Client: What surface does this 72-residue minibinder cover? The target is a catechol 2,3-dioxygenase-like lactoylglutathione lyase family enzyme from Bacteroidota.

Target sequence: MITGLYETHIYVENLQNSIAFYKNILGLEQCRYEEDRKIAFFWIGKPQEAMLGLWEKPKNEIDKRHFAFRCDKEYILNESVDFLKAHDLKPYNFLKNGSEQPMVFAWMPAVAIYFLDPDGHQLEFISILEGNARPELGVISFEEWERIKT

Starting binder: GLEVSEPVEVEVNYKGKDYLYVAKKIYDEETGKTRVEPLIYDPDDDRPVQPFDFDEDDVKEIVKKGEEKLNQ

Consultant: It covers the target's loop around Phe94, Leu95 and Lys96, nearby His66 and Gln122, and a stretch of helix and loop from Glu136 to Ile148. All structures and binding outcomes here are computed, not measured.

Client: In the first trial, how does predicted affinity change with binder substitutions Leu2Ile, Asp28Glu, Gln50Leu and Phe52Met?

Consultant: Predicted affinity falls sharply, so the start remains the running best. Originally, binder Leu2 rests on target Leu137 and Ile148, Asp28 pairs with Arg147, Gln50 hydrogen-bonds to Leu95 and Lys96, and Phe52 lies against His66 and Gln122. Leucine cannot make glutamine's side-chain bond, but the variant has no reliable placement, so its contacts are unknown.

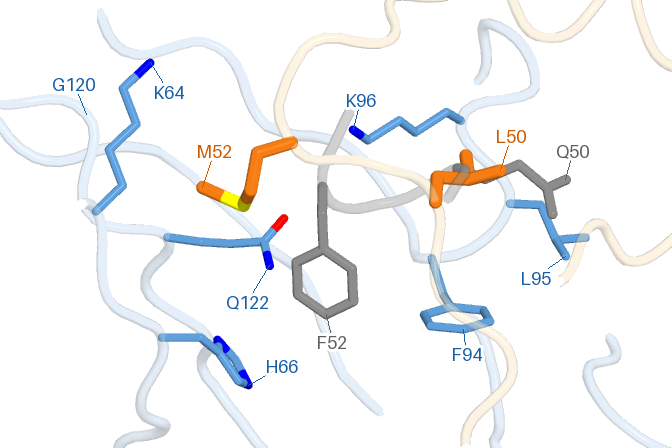
Binder Phe52Met and Gln50Leu near target His66, Leu95, Lys96 and Gln122, with old side chains gray, new ones orange and target residues blue. In every panel, a dashed line is a polar contact in that particular model; the text counts only contacts that most of the models share.

Client: Is the Leu2Asn, Glu30Tyr, Phe54Val variant a stronger binder?

Consultant: No, it is predicted to be far weaker, with no dependable docking. Asparagine puts a polar group where the binder's first strand meets hydrophobic side chains, and tyrosine removes the charge that pairs loop residue Glu30 with target Arg147. Either could hurt. Binder Phe54 bonds to target Lys96 through its backbone, so valine's effect is less obvious.

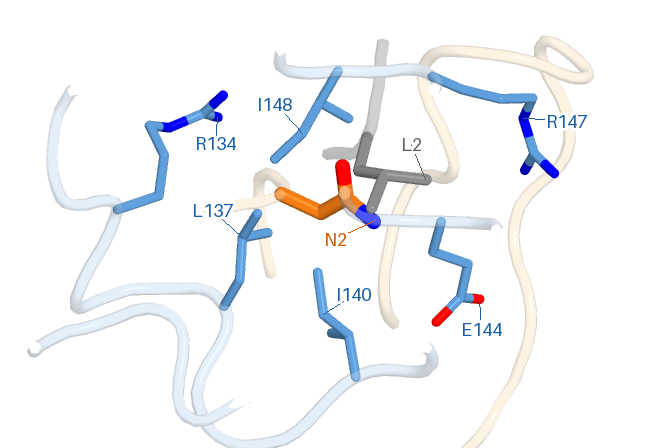
Binder Leu2Asn, overlaid on the earlier pose, near target Leu137, Ile140 and Ile148.

Client: What verdict would you give Leu2Phe, Pro51Asn and Glu56Pro?

Consultant: Unfavourable; predicted binding drops steeply and the pose becomes uncertain. Binder Pro51 normally sits against target Phe94, and Glu56 forms a salt bridge with target Lys90. Asparagine may loosen the loop, proline at 56 removes a helix residue's charge, and phenylalanine at 2 may be too bulky.

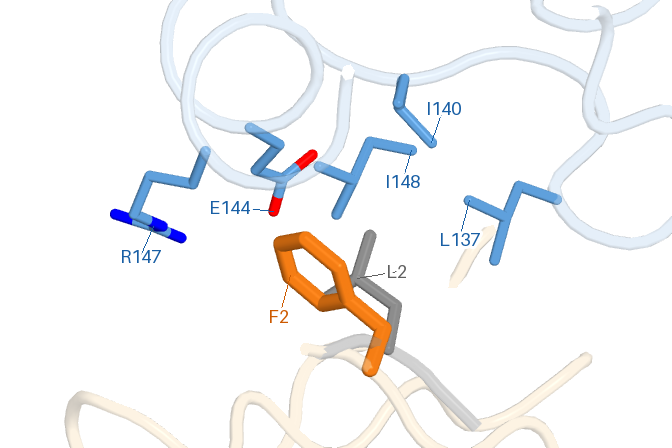
Binder Leu2Phe near target Leu137, Ile140 and Ile148.

Client: Which direction does binding move with Arg35Pro, Glu37Asp, Gln50Leu and Asp55Ser?

Consultant: Far downward in the prediction, leaving no trustworthy pose. On the binder's fourth strand, Arg35 pairs with target Glu144, while Glu37 lies over Gly138 and bonds to the Val139 backbone. Proline removes the charge and suits strands poorly, and aspartate may fall short of Val139. Binder Asp55 only grazes the target to begin with.

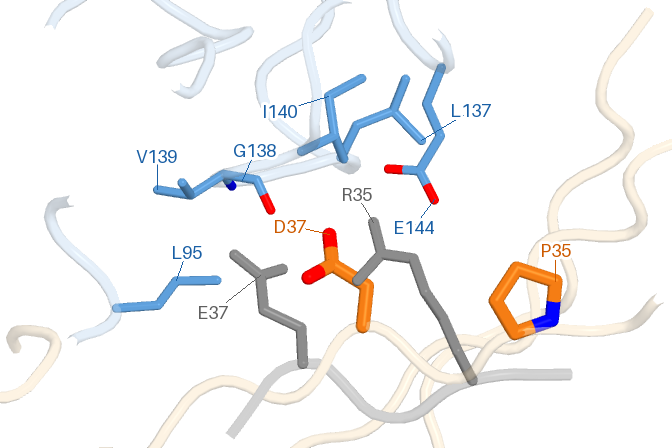
Binder Glu37Asp and Arg35Pro near target Gly138, Val139 and Glu144.

Client: Choose one label for Lys24Arg, Glu30Pro and Glu37Pro: beneficial, detrimental or neutral.

Consultant: Detrimental, strongly so in the prediction, and no clear complex emerges. Binder Lys24 donates a hydrogen bond to the backbone of target Glu136, which arginine might still manage. The prolines look more suspect, since they remove the side chains that engage target Arg147 and Val139.

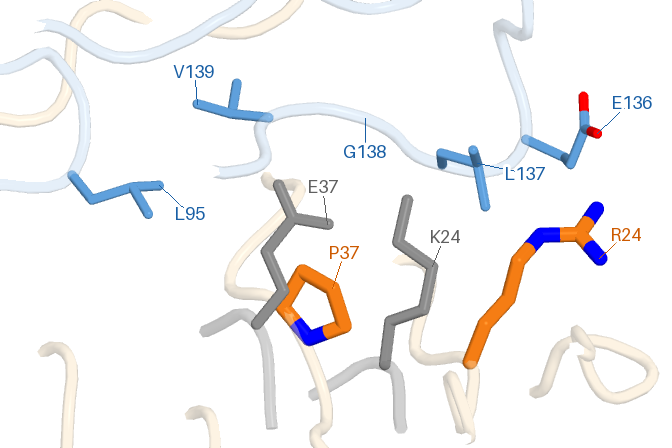
Binder Glu37Pro and Lys24Arg near target Glu136, Gly138 and Val139.

Client: What happens to predicted affinity with Leu2Ala, Asp28Leu and Glu56Lys?

Consultant: It falls a long way, and the binder's position is unresolved. Alanine offers less hydrophobic surface to target Leu137 and Ile148, leucine cannot form a salt bridge with Arg147, and lysine brings a like charge toward Lys90. Their separate costs are unknown.

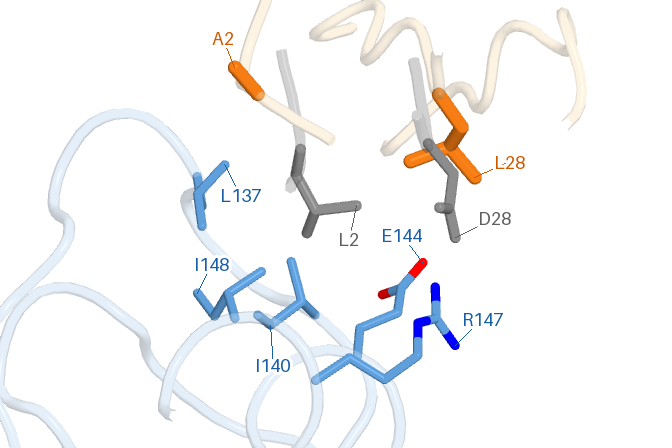
Binder Leu2Ala and Asp28Leu, overlaid on the earlier pose, near target Leu137, Arg147 and Ile148.

Client: Does the Glu37Pro, Phe54Tyr variant bind more strongly?

Consultant: No, it is modelled as much weaker, without a convincing pose. Tyrosine adds only a hydroxyl to a residue that bonds through its backbone. Proline removes the side-chain bond to target Val139 and may distort the binder's strand, making it the likelier culprit, though that is an inference.

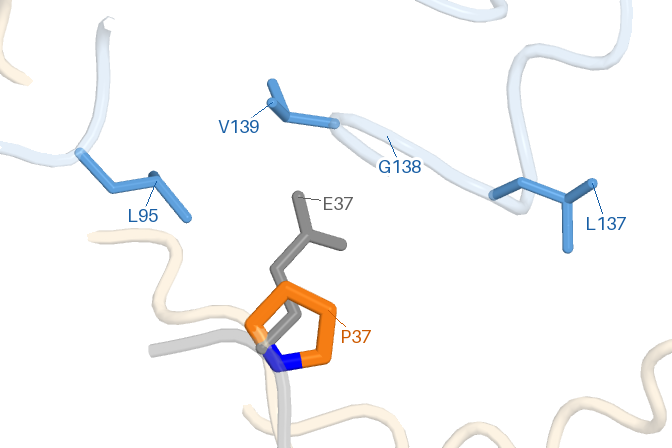
Binder Glu37Pro near target Leu137, Gly138 and Val139.

Client: What is your verdict on Val4Ala with Leu39Phe?

Consultant: Favourable; predicted binding goes up, and this becomes the running best. Binder Leu39 only skims target Phe94 and Leu95, whereas Phe39 packs against both and reaches Val139, plausibly filling a hydrophobic gap. Position 4 shifts from target Leu137 to Glu136. Binder Ile26 now meets Leu137, and Leu2 gains a backbone bond to Arg134, although Gln50 loses its bond to Leu95. Neither substitution can take sole credit.

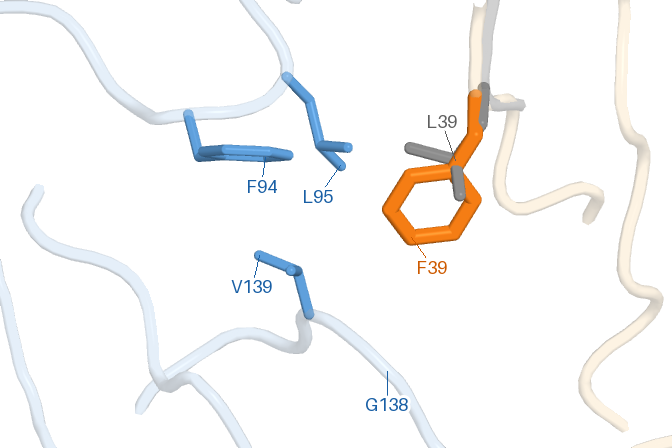
Binder Leu39Phe near target Phe94, Leu95 and Val139.

Client: With those two carried forward, which way does binding go with Leu2Ile and Glu37Ala?

Consultant: Steeply downward, as predicted, and the docking is unreliable. Binder Leu2 nestles among target Leu137, Glu144 and Ile148, where isoleucine's earlier branching may fit differently. Alanine at 37 has neither the reach nor the polar tip to bond with the target's Val139 backbone.

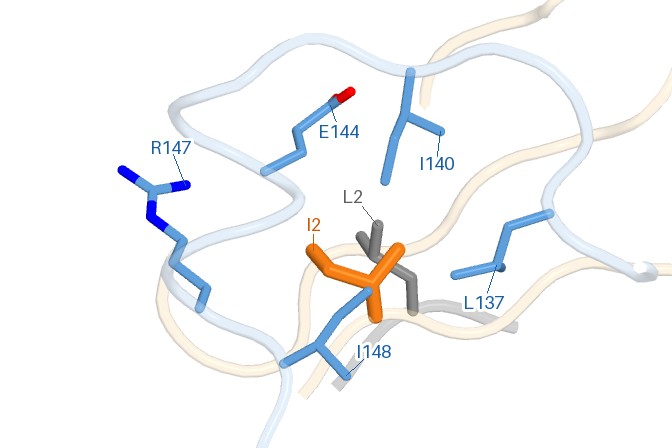
Binder Leu2Ile near target Leu137, Glu144 and Ile148.

Client: How would you label Glu30Tyr, Phe54Leu and Glu56Asp?

Consultant: Heavily detrimental to predicted binding, with no settled pose. Tyrosine again removes an acidic partner of target Arg147. Aspartate keeps the charge at 56 but may not reach target Lys90, and losing the ring at 54 could alter the binder loop that bonds to Lys96.

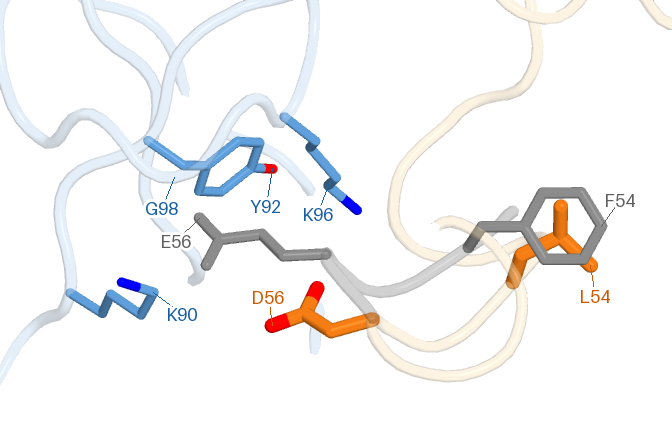
Binder Glu56Asp and Phe54Leu, overlaid on the earlier pose, near target Lys90, Tyr92 and Lys96.

Client: Describe the change in predicted affinity from Lys24Tyr, Glu30Asn and Glu37Asp.

Consultant: Predicted affinity plunges, and the binder cannot be placed with confidence. Tyrosine replaces the flexible amine that reaches the target's Glu136 backbone, asparagine offers Arg147 no charge, and aspartate shortens the reach toward Val139. Any of these could weaken the hold on this stretch.

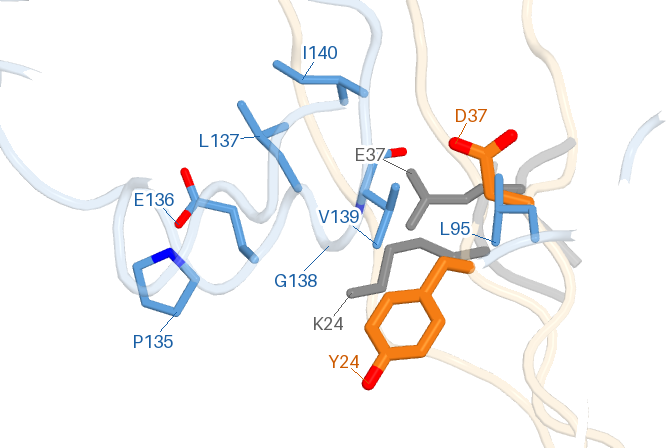
Binder Glu37Asp and Lys24Tyr near target Glu136, Gly138 and Val139.

Client: Do Leu2Tyr, Gln50Glu and Pro51Ile make a stronger binder?

Consultant: No, a much weaker one is predicted, and its pose is in doubt. In the running best, binder Gln50 and Pro51 rest on target Leu95 and Phe94, with backbone bonds to Lys96. Adding charge and removing proline's rigidity could unsettle that loop, while tyrosine may crowd the site around target Leu137.

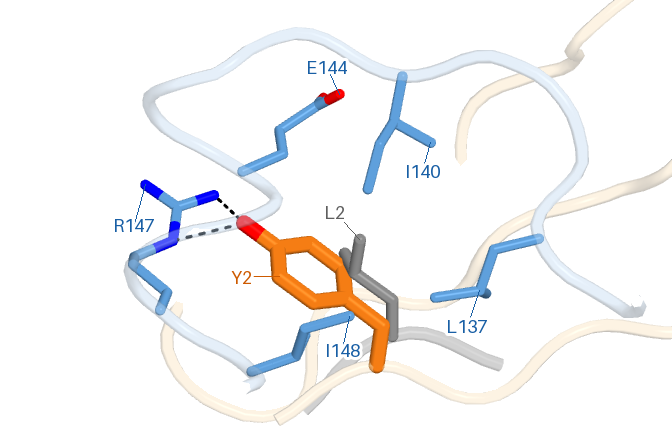
Binder Leu2Tyr near target Leu137, Ile140 and Ile148.

Client: And the verdict on Phe52Ile, Phe54Tyr and Glu56Gln?

Consultant: Unfavourable; computed binding goes far down, with no credible docking. Isoleucine lacks the flat ring that binder Phe52 lays against target His66 and Gln122, and glutamine cannot keep the salt bridge to Lys90. Tyrosine at 54 appears in another losing combination, so it cannot be assumed harmless.

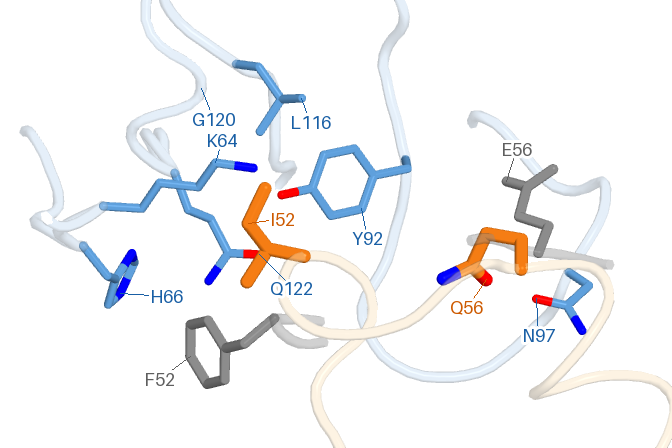
Binder Phe52Ile and Glu56Gln, with target His66, Tyr92 and Gln122.

Client: Where does binding go with Leu2Tyr, Ala4Arg, Asp28Trp and Pro51Met?

Consultant: Sharply downward in the prediction, and the arrangement is uncertain. Positions 2, 4 and 28 all grow bulkier against the target's Glu136 to Ile148 stretch, suggesting crowding. Tryptophan removes binder Asp28's awkward proximity to target Glu144, but also its salt bridge with Arg147. Methionine may relax the loop beside target Phe94.

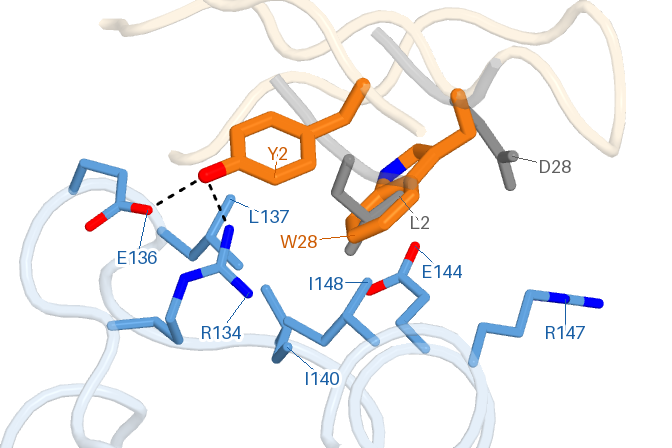
Binder Leu2Tyr and Asp28Trp near target Leu137, Glu144, Arg147 and Ile148.

Client: Which label fits Glu3Lys, Glu30Asp, Glu37Gln and Glu68Asp?

Consultant: Beneficial in the prediction, so all four enter the running best. Gln37 keeps glutamate's contacts with target Gly138 and Val139, adding packing on Leu95 and a bond to the Leu137 backbone. Its amide has similar reach but can also donate hydrogen bonds, a plausible advantage that this trial does not isolate. Asp30 preserves the Arg147 salt bridge, and binder Leu2 gains contact with Ile140. Position 3 still just brushes Leu137, and 68 makes no lasting contact.

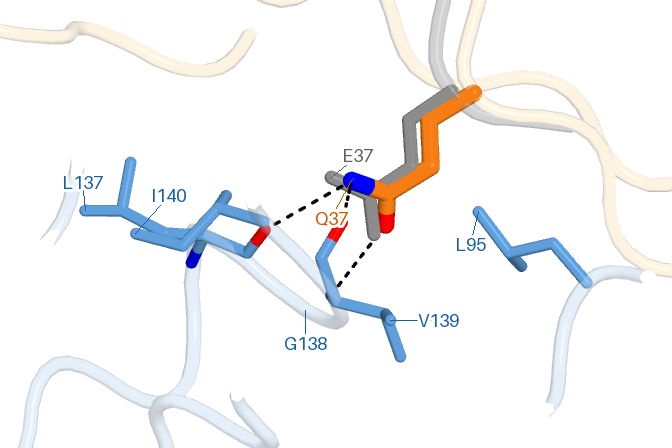
Binder Glu37Gln near target Leu95, Leu137, Gly138 and Val139.

Client: How does predicted affinity respond to Ala4Val and Gln50Pro?

Consultant: It falls substantially, so neither stays. Valine moves position 4 from target Glu136 back to Leu137, and Pro50 touches Lys96 as well as Leu95. Binder Phe52 gains contact with target Arg65, and Val59 with Lys96. However, binder Leu2 and Lys24 lose their hydrogen bonds to Arg134 and Glu136, and Gln37 leaves Gly138. The binder seems to shift, giving up more than it gains.

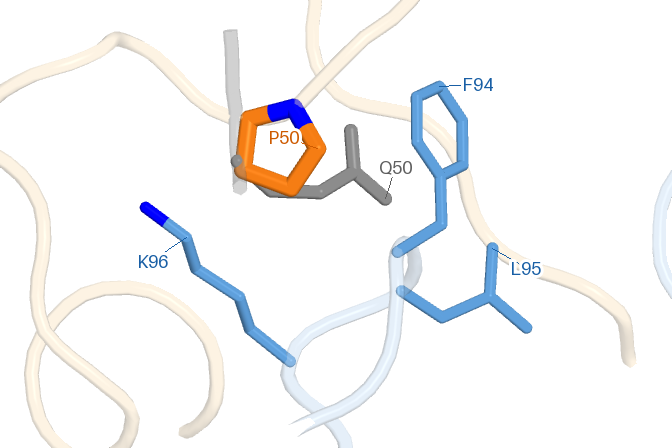
Binder Gln50Pro near target Phe94, Leu95 and Lys96.

Client: Is the Ala23Ser, Asp46Asn, Val49Ser variant stronger?

Consultant: Yes, it is predicted to be stronger and becomes the running best. None of these strand and loop positions steadily touches the target, before or after. Binder Val59 gains packing against target Lys96, perhaps indirectly, but the contacts do not really explain the improvement.

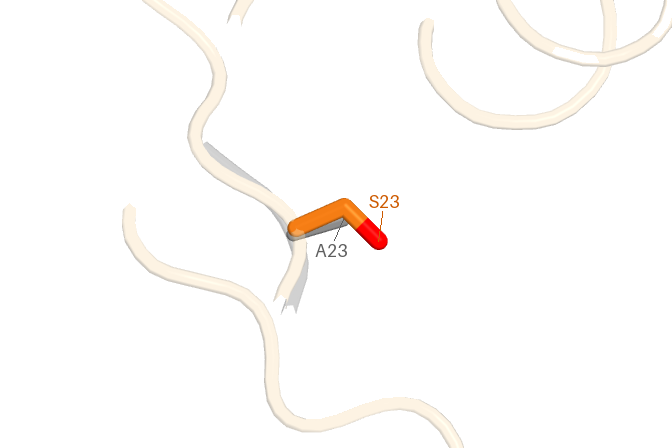
Binder Ala23Ser, with no target residue near enough to be drawn.

Client: What verdict do Gly1Asn, Lys3Pro and Phe39Leu get?

Consultant: Unfavourable; predicted binding drops markedly. Leu39 gives up the ring's packing on target Phe94, Leu95 and Val139, merely grazing the first two. Asn1 only brushes Arg147 and Ile148, and Pro3 drifts from Leu137. Binder Leu2 loses Arg134 and Ile140, and Ala4 loses Glu136, suggesting a disturbed first strand. The result fits a preference for Phe39 without isolating it.

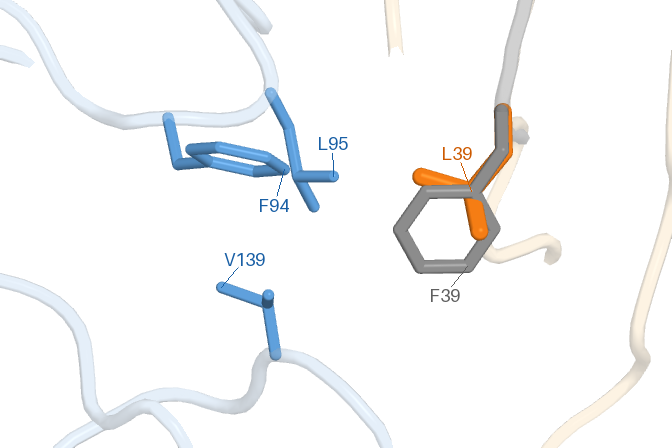
Binder Phe39Leu near target Phe94, Leu95 and Val139.

Client: Which direction does binding take with Arg35Lys, Phe54Leu and Glu56Asp?

Consultant: Far downward in the prediction, with no secure pose, so the running best stands. Lysine and aspartate keep their predecessors' charges but are shorter, possibly straining the salt bridges to target Glu144 and Lys90. Leucine may also reshape the binder loop beside target Lys96.

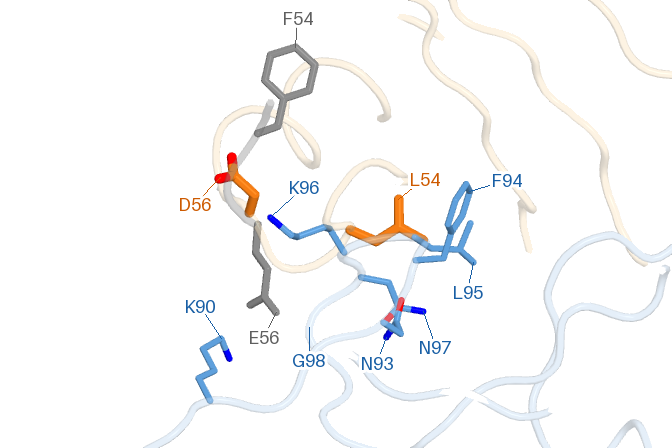
Binder Phe54Leu and Glu56Asp, overlaid on the earlier pose, near target Lys90, Phe94 and Lys96.

Client: Which design is best overall?

Consultant: The one carrying Glu3Lys, Val4Ala, Ala23Ser, Glu30Asp, Glu37Gln, Leu39Phe, Asp46Asn, Val49Ser and Glu68Asp. It is predicted to bind far better than the start, with a confidently modelled interface.

Final binder: GLKASEPVEVEVNYKGKDYLYVSKKIYDEDTGKTRVQPFIYDPDDNRPSQPFDFDEDDVKEIVKKGEDKLNQ

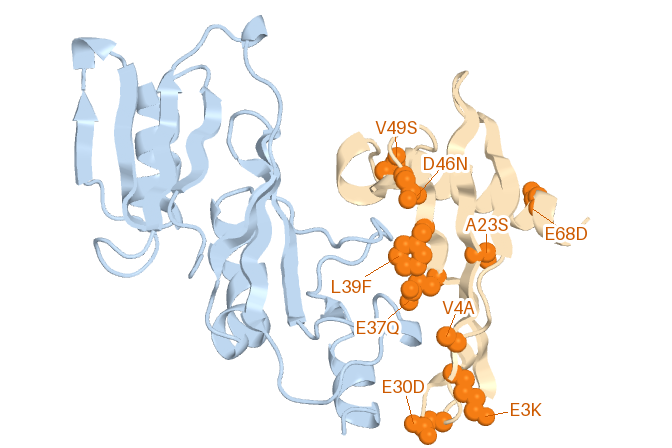
The final complex, with the target pale blue, the binder pale orange and side chains that differ from the start as orange spheres.

Client: What does this target want from a binder?

Consultant: The predictions favour hydrophobic packing in two places: binder Leu2 against target Leu137, Ile140 and Ile148, and Phe39 against Phe94, Leu95 and Val139. They favour a small residue at 4, with Gln37 and Lys24 bonding to the target's backbone. Binder Pro48, Gln50, Pro51, Phe52 and Phe54 cover the Phe94 to Lys96 loop and neighbouring His66 and Gln122.

Around these, they favour complementary charges: acids at binder 28 and 30 for target Arg147, Arg35 for Glu144, and Glu56 for Lys90. They disfavour combinations that remove those charges, shorten position 37, put proline into the contacting strands, or replace Leu2 or the loop's aromatic rings. Because every trial combines substitutions, these remain inferred preferences for any single position.